Side chains at the interface of a minibinder and a glucose transporter EIIB

The target is subunit EIIB of the glucose PTS transporter from Clostridioides difficile, or possibly one domain of it. The binder is a helical miniprotein of 87 residues.

Target sequence: MSKASQQASEYIKLVGGAENVVDVTNCATRLRLTLKDDSIISKEEDFKAVGAHGLVHNGKAIQIIIGLSVPSVREEFENLL

Starting binder: SEEEPMKIFIELLKKILKKAIENGLSEEKAKMVYDLGIDKFKEYLKENNGQVSKKEIFYFITDIYDYLEEKLTQEELQILFEAYLNL

This is the structural model for those sequences.
Amino acid sequence: MSKASQQASEYIKLVGGAENVVDVTNCATRLRLTLKDDSIISKEEDFKAVGAHGLVHNGKAIQIIIGLSVPSVREEFENLL
Amino acid sequence: SEEEPMKIFIELLKKILKKAIENGLSEEKAKMVYDLGIDKFKEYLKENNGQVSKKEIFYFITDIYDYLEEKLTQEELQILFEAYLNL
């Protein structure tokens, strides 16, 4: 299992499961998610424990700061939806 | 108030760019990144009515990369991001 695949799997759990994800995209350094229910997501320190550099929580719009490997993480994240 | 967030941002950006130059980023490229960073942070402050925390400033630096993807090589972007991670 690649590091990107493992990270994607962990992030899906931390955001409440694949069924909670409405949309995923990315920018240069962040995975950008739209969720159905943002009250069930894990805390920022849990994301950091699996390799994220930060979490931005703006209602149902969630951004996971991953870094320059984010395209690979997004691809694996999409494979698990 | 508004001057303090700008001072914090400038301090962090200068630390990043100093390390990046030490690791091979040209001074010309560093100046371009600095100028772009200042311009984008001003827009960010305006959008937030000058009310941004130190944590938000720290995370905002990663957004500058969106504007750099077409201006820097992958190696240059990596140099900058590693400098950021070592703040």

The site on the target comprises two loop segments, C27 to T29 and I66 to L68, the strand residues R30, R32, H53 to V56 and I65, and the helical residues E44 and K48. The binder meets it with helices 3 and 4. Every structure and outcome here comes from a prediction model, and no binding was measured.

The first design carries L77V/F81L, both in helix 4, and is predicted to bind far worse than the start. Binder F81 lies against target T29, H53, G67 and L68, while L77 only grazes L68. With both shortened, the model cannot place the binder reliably. Leucine may be too small to cover what the ring covered, but the two substitutions cannot be separated.

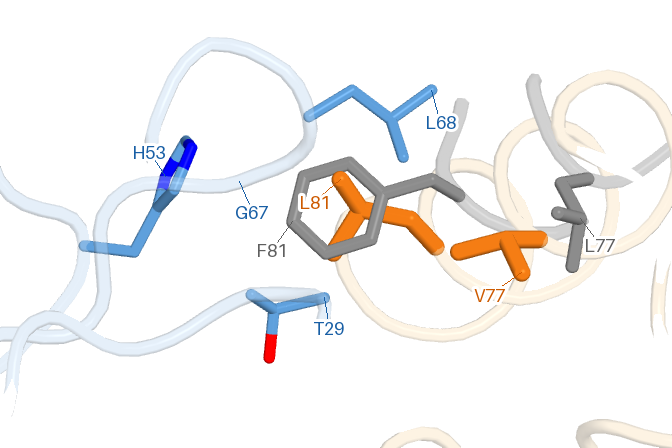
L77V/F81L near target T29, H53, G67 and L68, with old side chains gray, new ones orange and target residues blue. Throughout, dashed lines are the polar contacts of just the one model drawn; only those that persist from model to model count as bonds in the text.

With Y84V, the predicted grip on the target is far looser, and no dependable binding mode emerges. Binder Y84, in helix 4, has no consistent contact with the target, so the contacts do not explain this. A β-branched valine might disturb the helix or its packing.

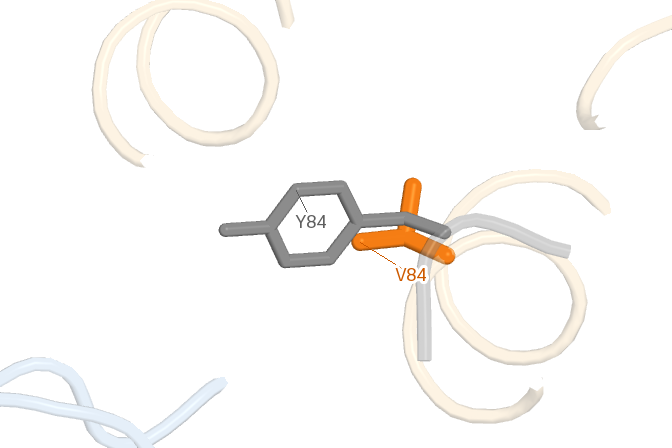
Y84V, with no target residue close enough to draw.

D66Q/E69Y, in helix 3, makes for a much worse binder in the prediction. Binder D66 rests against target C27 and hydrogen bonds to the backbone of A28, which E69 also touches. The variant's placement is uncertain. Either larger side chain could crowd this loop.

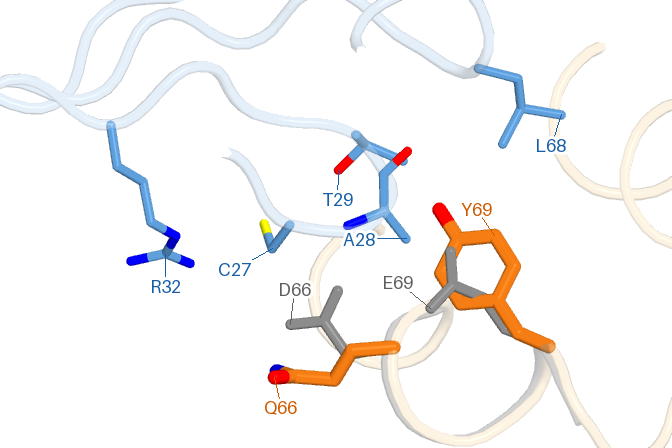
D66Q/E69Y laid onto the earlier design's pose, with target C27, A28, T29, R32 and L68.

The computed verdict on E75K/F81W is strongly beneficial, and it becomes the best design so far. Binder position 75, in helix 4, stays clear of the target as either residue. W81 touches the same T29, H53, G67 and L68 as the phenylalanine, and binder T62 gains a contact with target I65. The broader indole plausibly covers this patch more fully, though the charge reversal at 75 may also contribute.

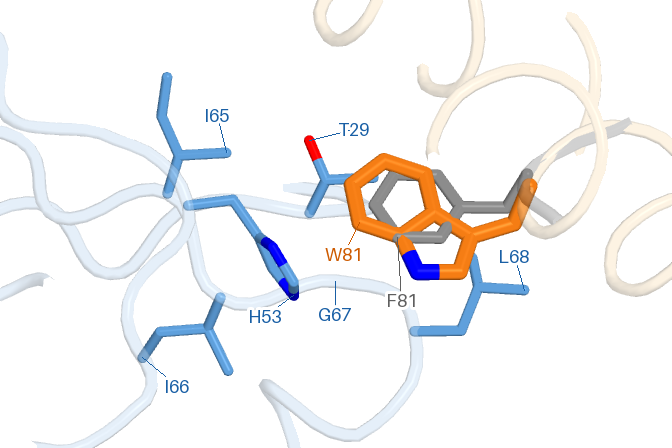
F81W with target T29, H53 and I65 to L68.

Adding D63Y/Y65E in helix 3 leaves the modelled grip much looser, with no trustworthy pose. Binder D63 had salt bridges to target R30 and R32, and Y65 lay against T29. The pair removes a charge from beside the arginines and puts one where a ring was, and either could be responsible.

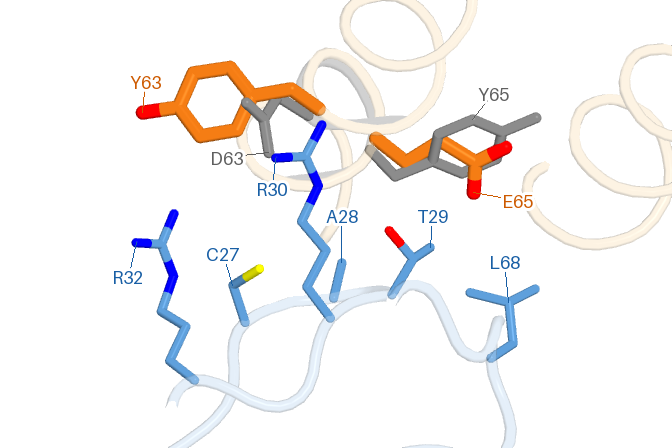
D63Y/Y65E with target C27 to R30, R32 and L68.

L77Q is predicted to make a worse binder. Glutamine brushes target L68 as lightly as leucine did, so the contacts say little. A polar amide may simply be a poorer neighbor for that nonpolar side chain.

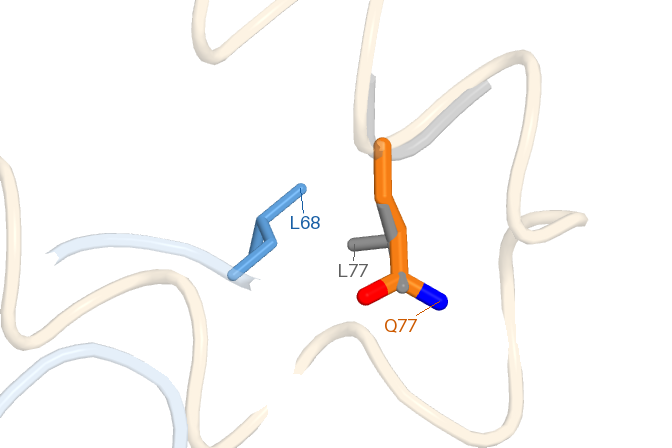
L77Q beside target L68.

For Y65D, the predicted effect is severely detrimental, and the model no longer settles on a pose. This time position 65 changes alone. Aspartate probably cannot replace the ring's broad contact with target T29, and a carboxylate would be costly to shield from water there.

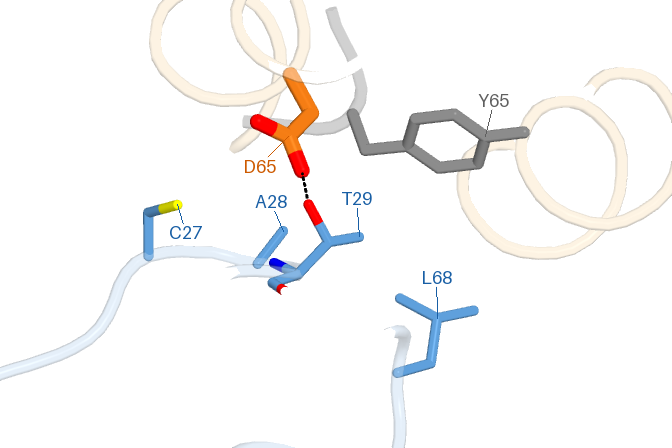
Y65D with target C27, A28, T29 and L68.

The D63Q variant's computed grip is tighter, and the substitution is carried forward. The salt bridges to target R30 and R32 give way to packing against R30 and a hydrogen bond to R32, though that bond does not persist in later models. Exposed salt bridges often yield little once desolvation is paid for, and the longer, neutral glutamine may fit along the arginine better.

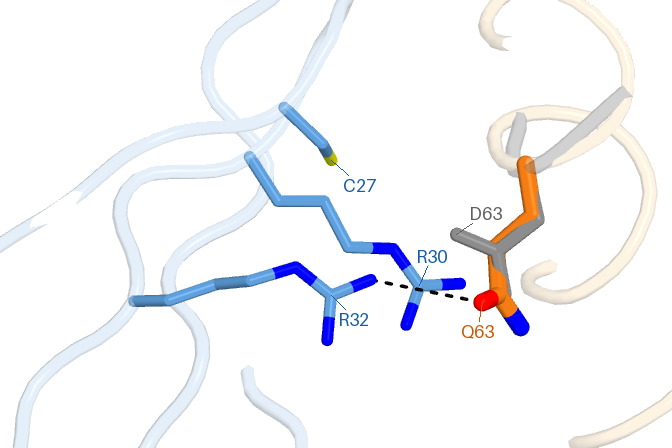
D63Q with target C27, R30 and R32.

V33A leaves predicted binding about the same, and is not kept. This binder position is in helix 2, and neither side chain engages the target.

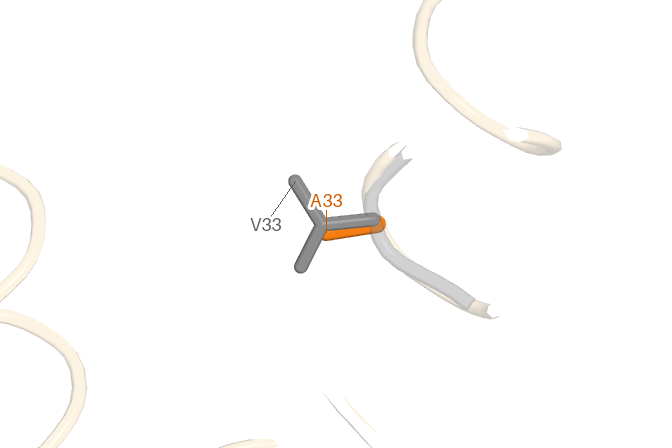
V33A, with no target residue near enough to show.

The model judges D66W highly detrimental and finds no convincing placement. The short aspartate fitted against target C27 and bonded to the A28 backbone. An indole is likely too bulky for that spot, and it cannot accept a hydrogen bond as a carboxylate does.

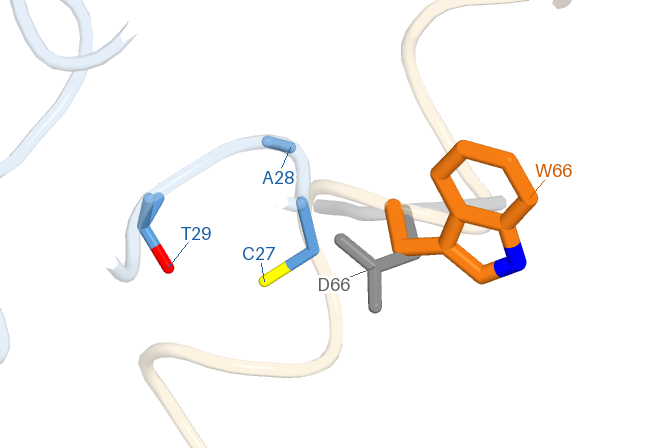
D66W laid onto the earlier design's pose, with target C27, A28 and T29.

With Y65F the expected grip is tighter, giving a new best design so far. Phenylalanine keeps the contact with target T29 and lacks only the hydroxyl. Taken with the acidic variants, this suggests that the position needs the nonpolar ring and does better without a polar group.

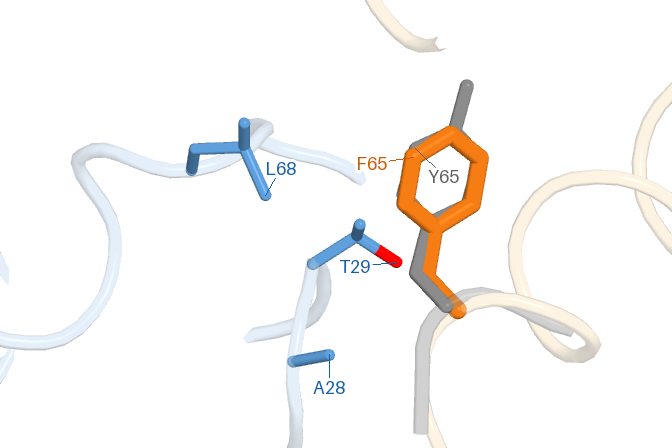
Y65F with target A28, T29 and L68.

E3S/Q63S makes for an essentially unchanged binder in the model, and neither substitution is retained. Binder position 3, in helix 1, is out of contact before and after. Serine at 63 only just reaches target R30, so the glutamine's packing appears dispensable, unless the two changes offset each other.

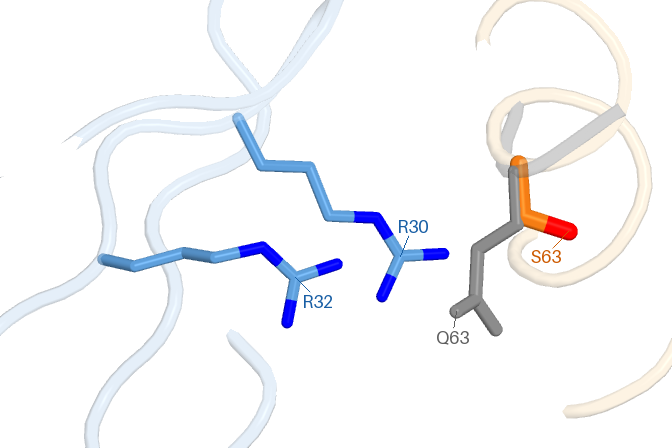
Q63S with target R30 and R32.

Q63Y comes out as detrimental to predicted binding. Despite its size, tyrosine makes only glancing contact with target R30 and R32. A rigid ring seems to settle beside these arginines less well than a smaller polar side chain.

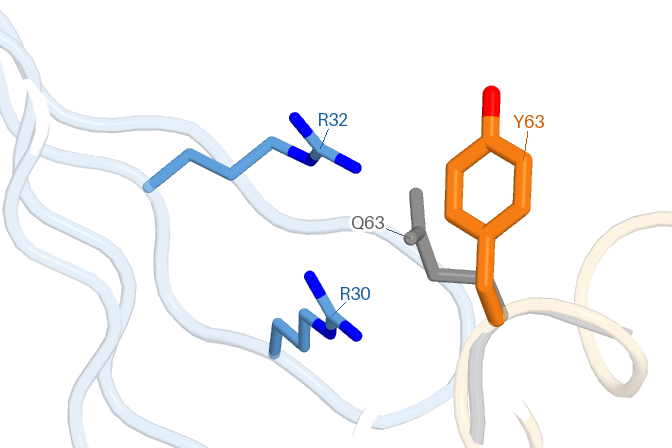
Q63Y with target R30 and R32.

The W81I variant's grip is predicted to be far looser, and its position on the target is unresolved. Isoleucine is hydrophobic but compact, and presumably cannot span target T29, H53, G67 and L68. Along with the earlier leucine variant, this points to a need for a large, flat ring.

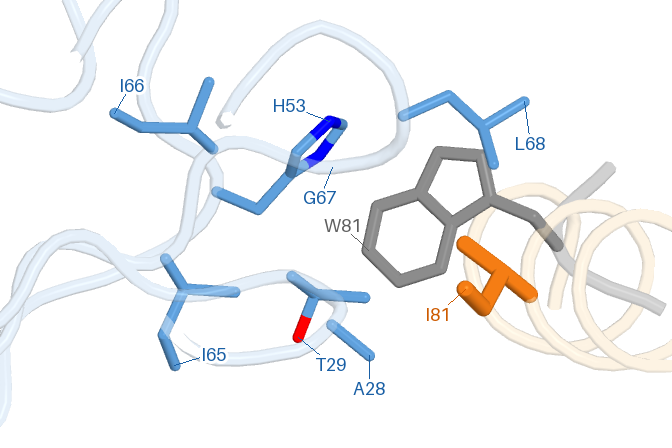
W81I with target A28, T29, H53 and I65 to L68.

F60W, in helix 3, gives a binder computed to be about as good as before, and is set aside. Either ring only skims target R30. The contact between binder T62 and target I65 disappears, at no evident cost.

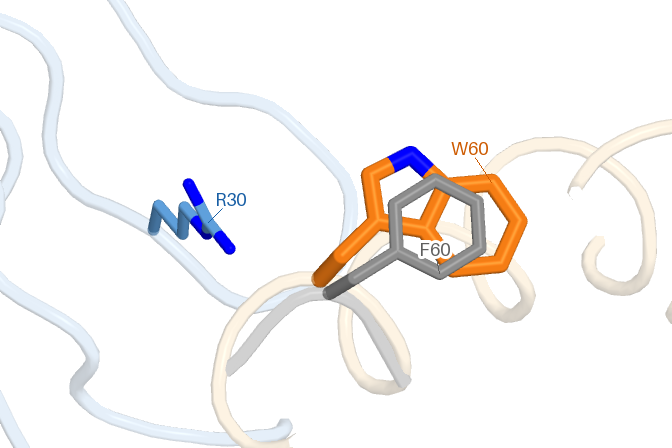
F60W beside target R30.

The prediction for D66T/L85K is strongly unfavorable. Threonine loses the hydrogen bond to the target's A28 backbone and keeps only faint contact with C27 and A28. Lysine at 85, in helix 4, still lies against target H53, and binder Q63 gains a hydrogen bond to R30. The lost backbone bond is the likelier cause, although the new charge beside H53 cannot be excluded.

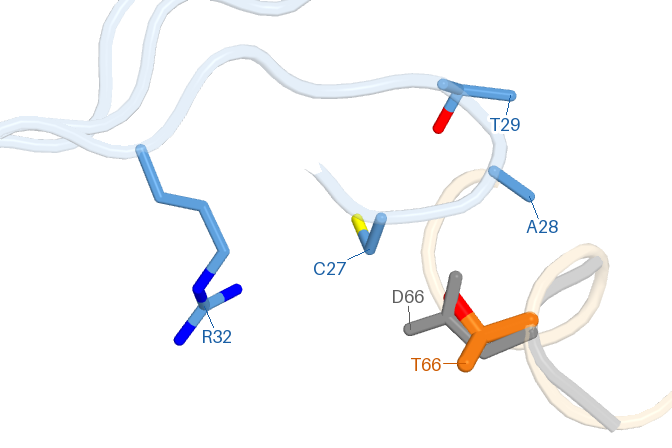
D66T with target C27, A28, T29 and R32.

With Q63N, the modelled grip is neither appreciably tighter nor looser, so glutamine stays. Asparagine trades packing against target R30 for a hydrogen bond to it, apparently an even exchange.

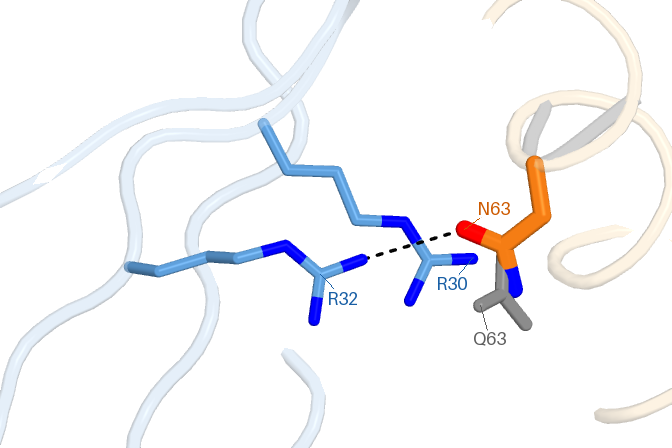
Q63N with target R30 and R32.

T62V, in helix 3, makes for a far worse predicted binder. Binder T62 hydrogen bonds to target R30, bonds through its own backbone to T29, and touches I65. Valine has nearly the same shape and still touches R30 and I65, but both bonds are gone. Binder Y59 also loses its backbone bond to R30 and its bond to K48, and a new salt bridge from D66 to R30 does not compensate. The threonine hydroxyl seems to hold a wider polar network in register.

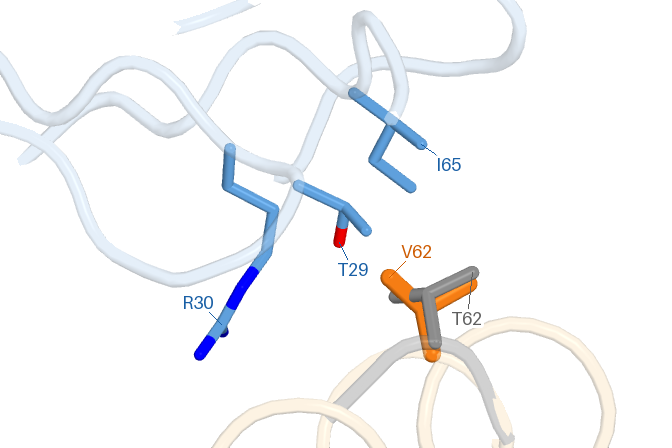
T62V with target T29, R30 and I65.

The best design overall is the start with D63Q/Y65F/E75K/F81W. It is predicted to bind far better than the starting binder, and its interface is modelled with confidence.

Final binder: SEEEPMKIFIELLKKILKKAIENGLSEEKAKMVYDLGIDKFKEYLKENNGQVSKKEIFYFITQIFDYLEEKLTQKELQILWEAYLNL

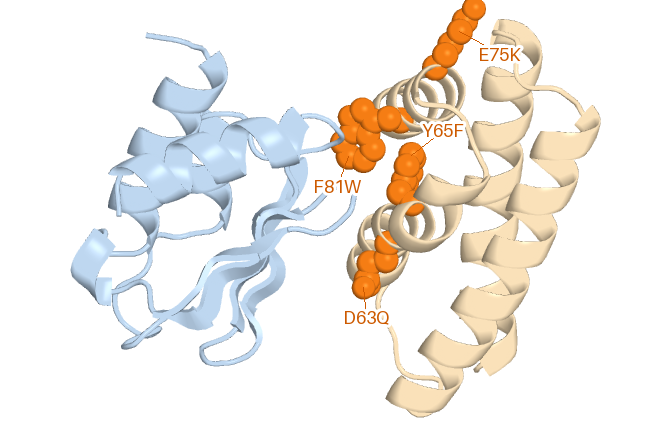
The final complex, target pale blue and binder pale orange, with side chains that differ from the start as orange spheres.

The predictions favor a binder that combines aromatic packing with a few well-placed hydrogen bonds. Position 81 needs a large ring over target T29, H53, G67 and L68, and the best design has tryptophan there. Position 65 does best with phenylalanine against T29. Threonine at 62 supplies a hydroxyl for R30, and aspartate at 66 reaches the A28 backbone. Beside R30, position 63 prefers a neutral polar residue, with glutamine, asparagine and probably serine about equal.

Around these, binder K55 pairs with target E44, and Y59 bonds to R30, E44 and K48 while touching G54 and I65. E69, Q78 and L85 meet A28, L68 and H53 respectively. None of these five was varied alone, so their individual importance is unknown.

The predictions argue against smaller aliphatic residues at 81, acids at 65, bulk at 66, tyrosine at 63, glutamine at 77 and loss of the hydroxyl at 62. Positions 33 and 60 tolerate the changes tried, but Y84 is best left alone even though it does not engage the target.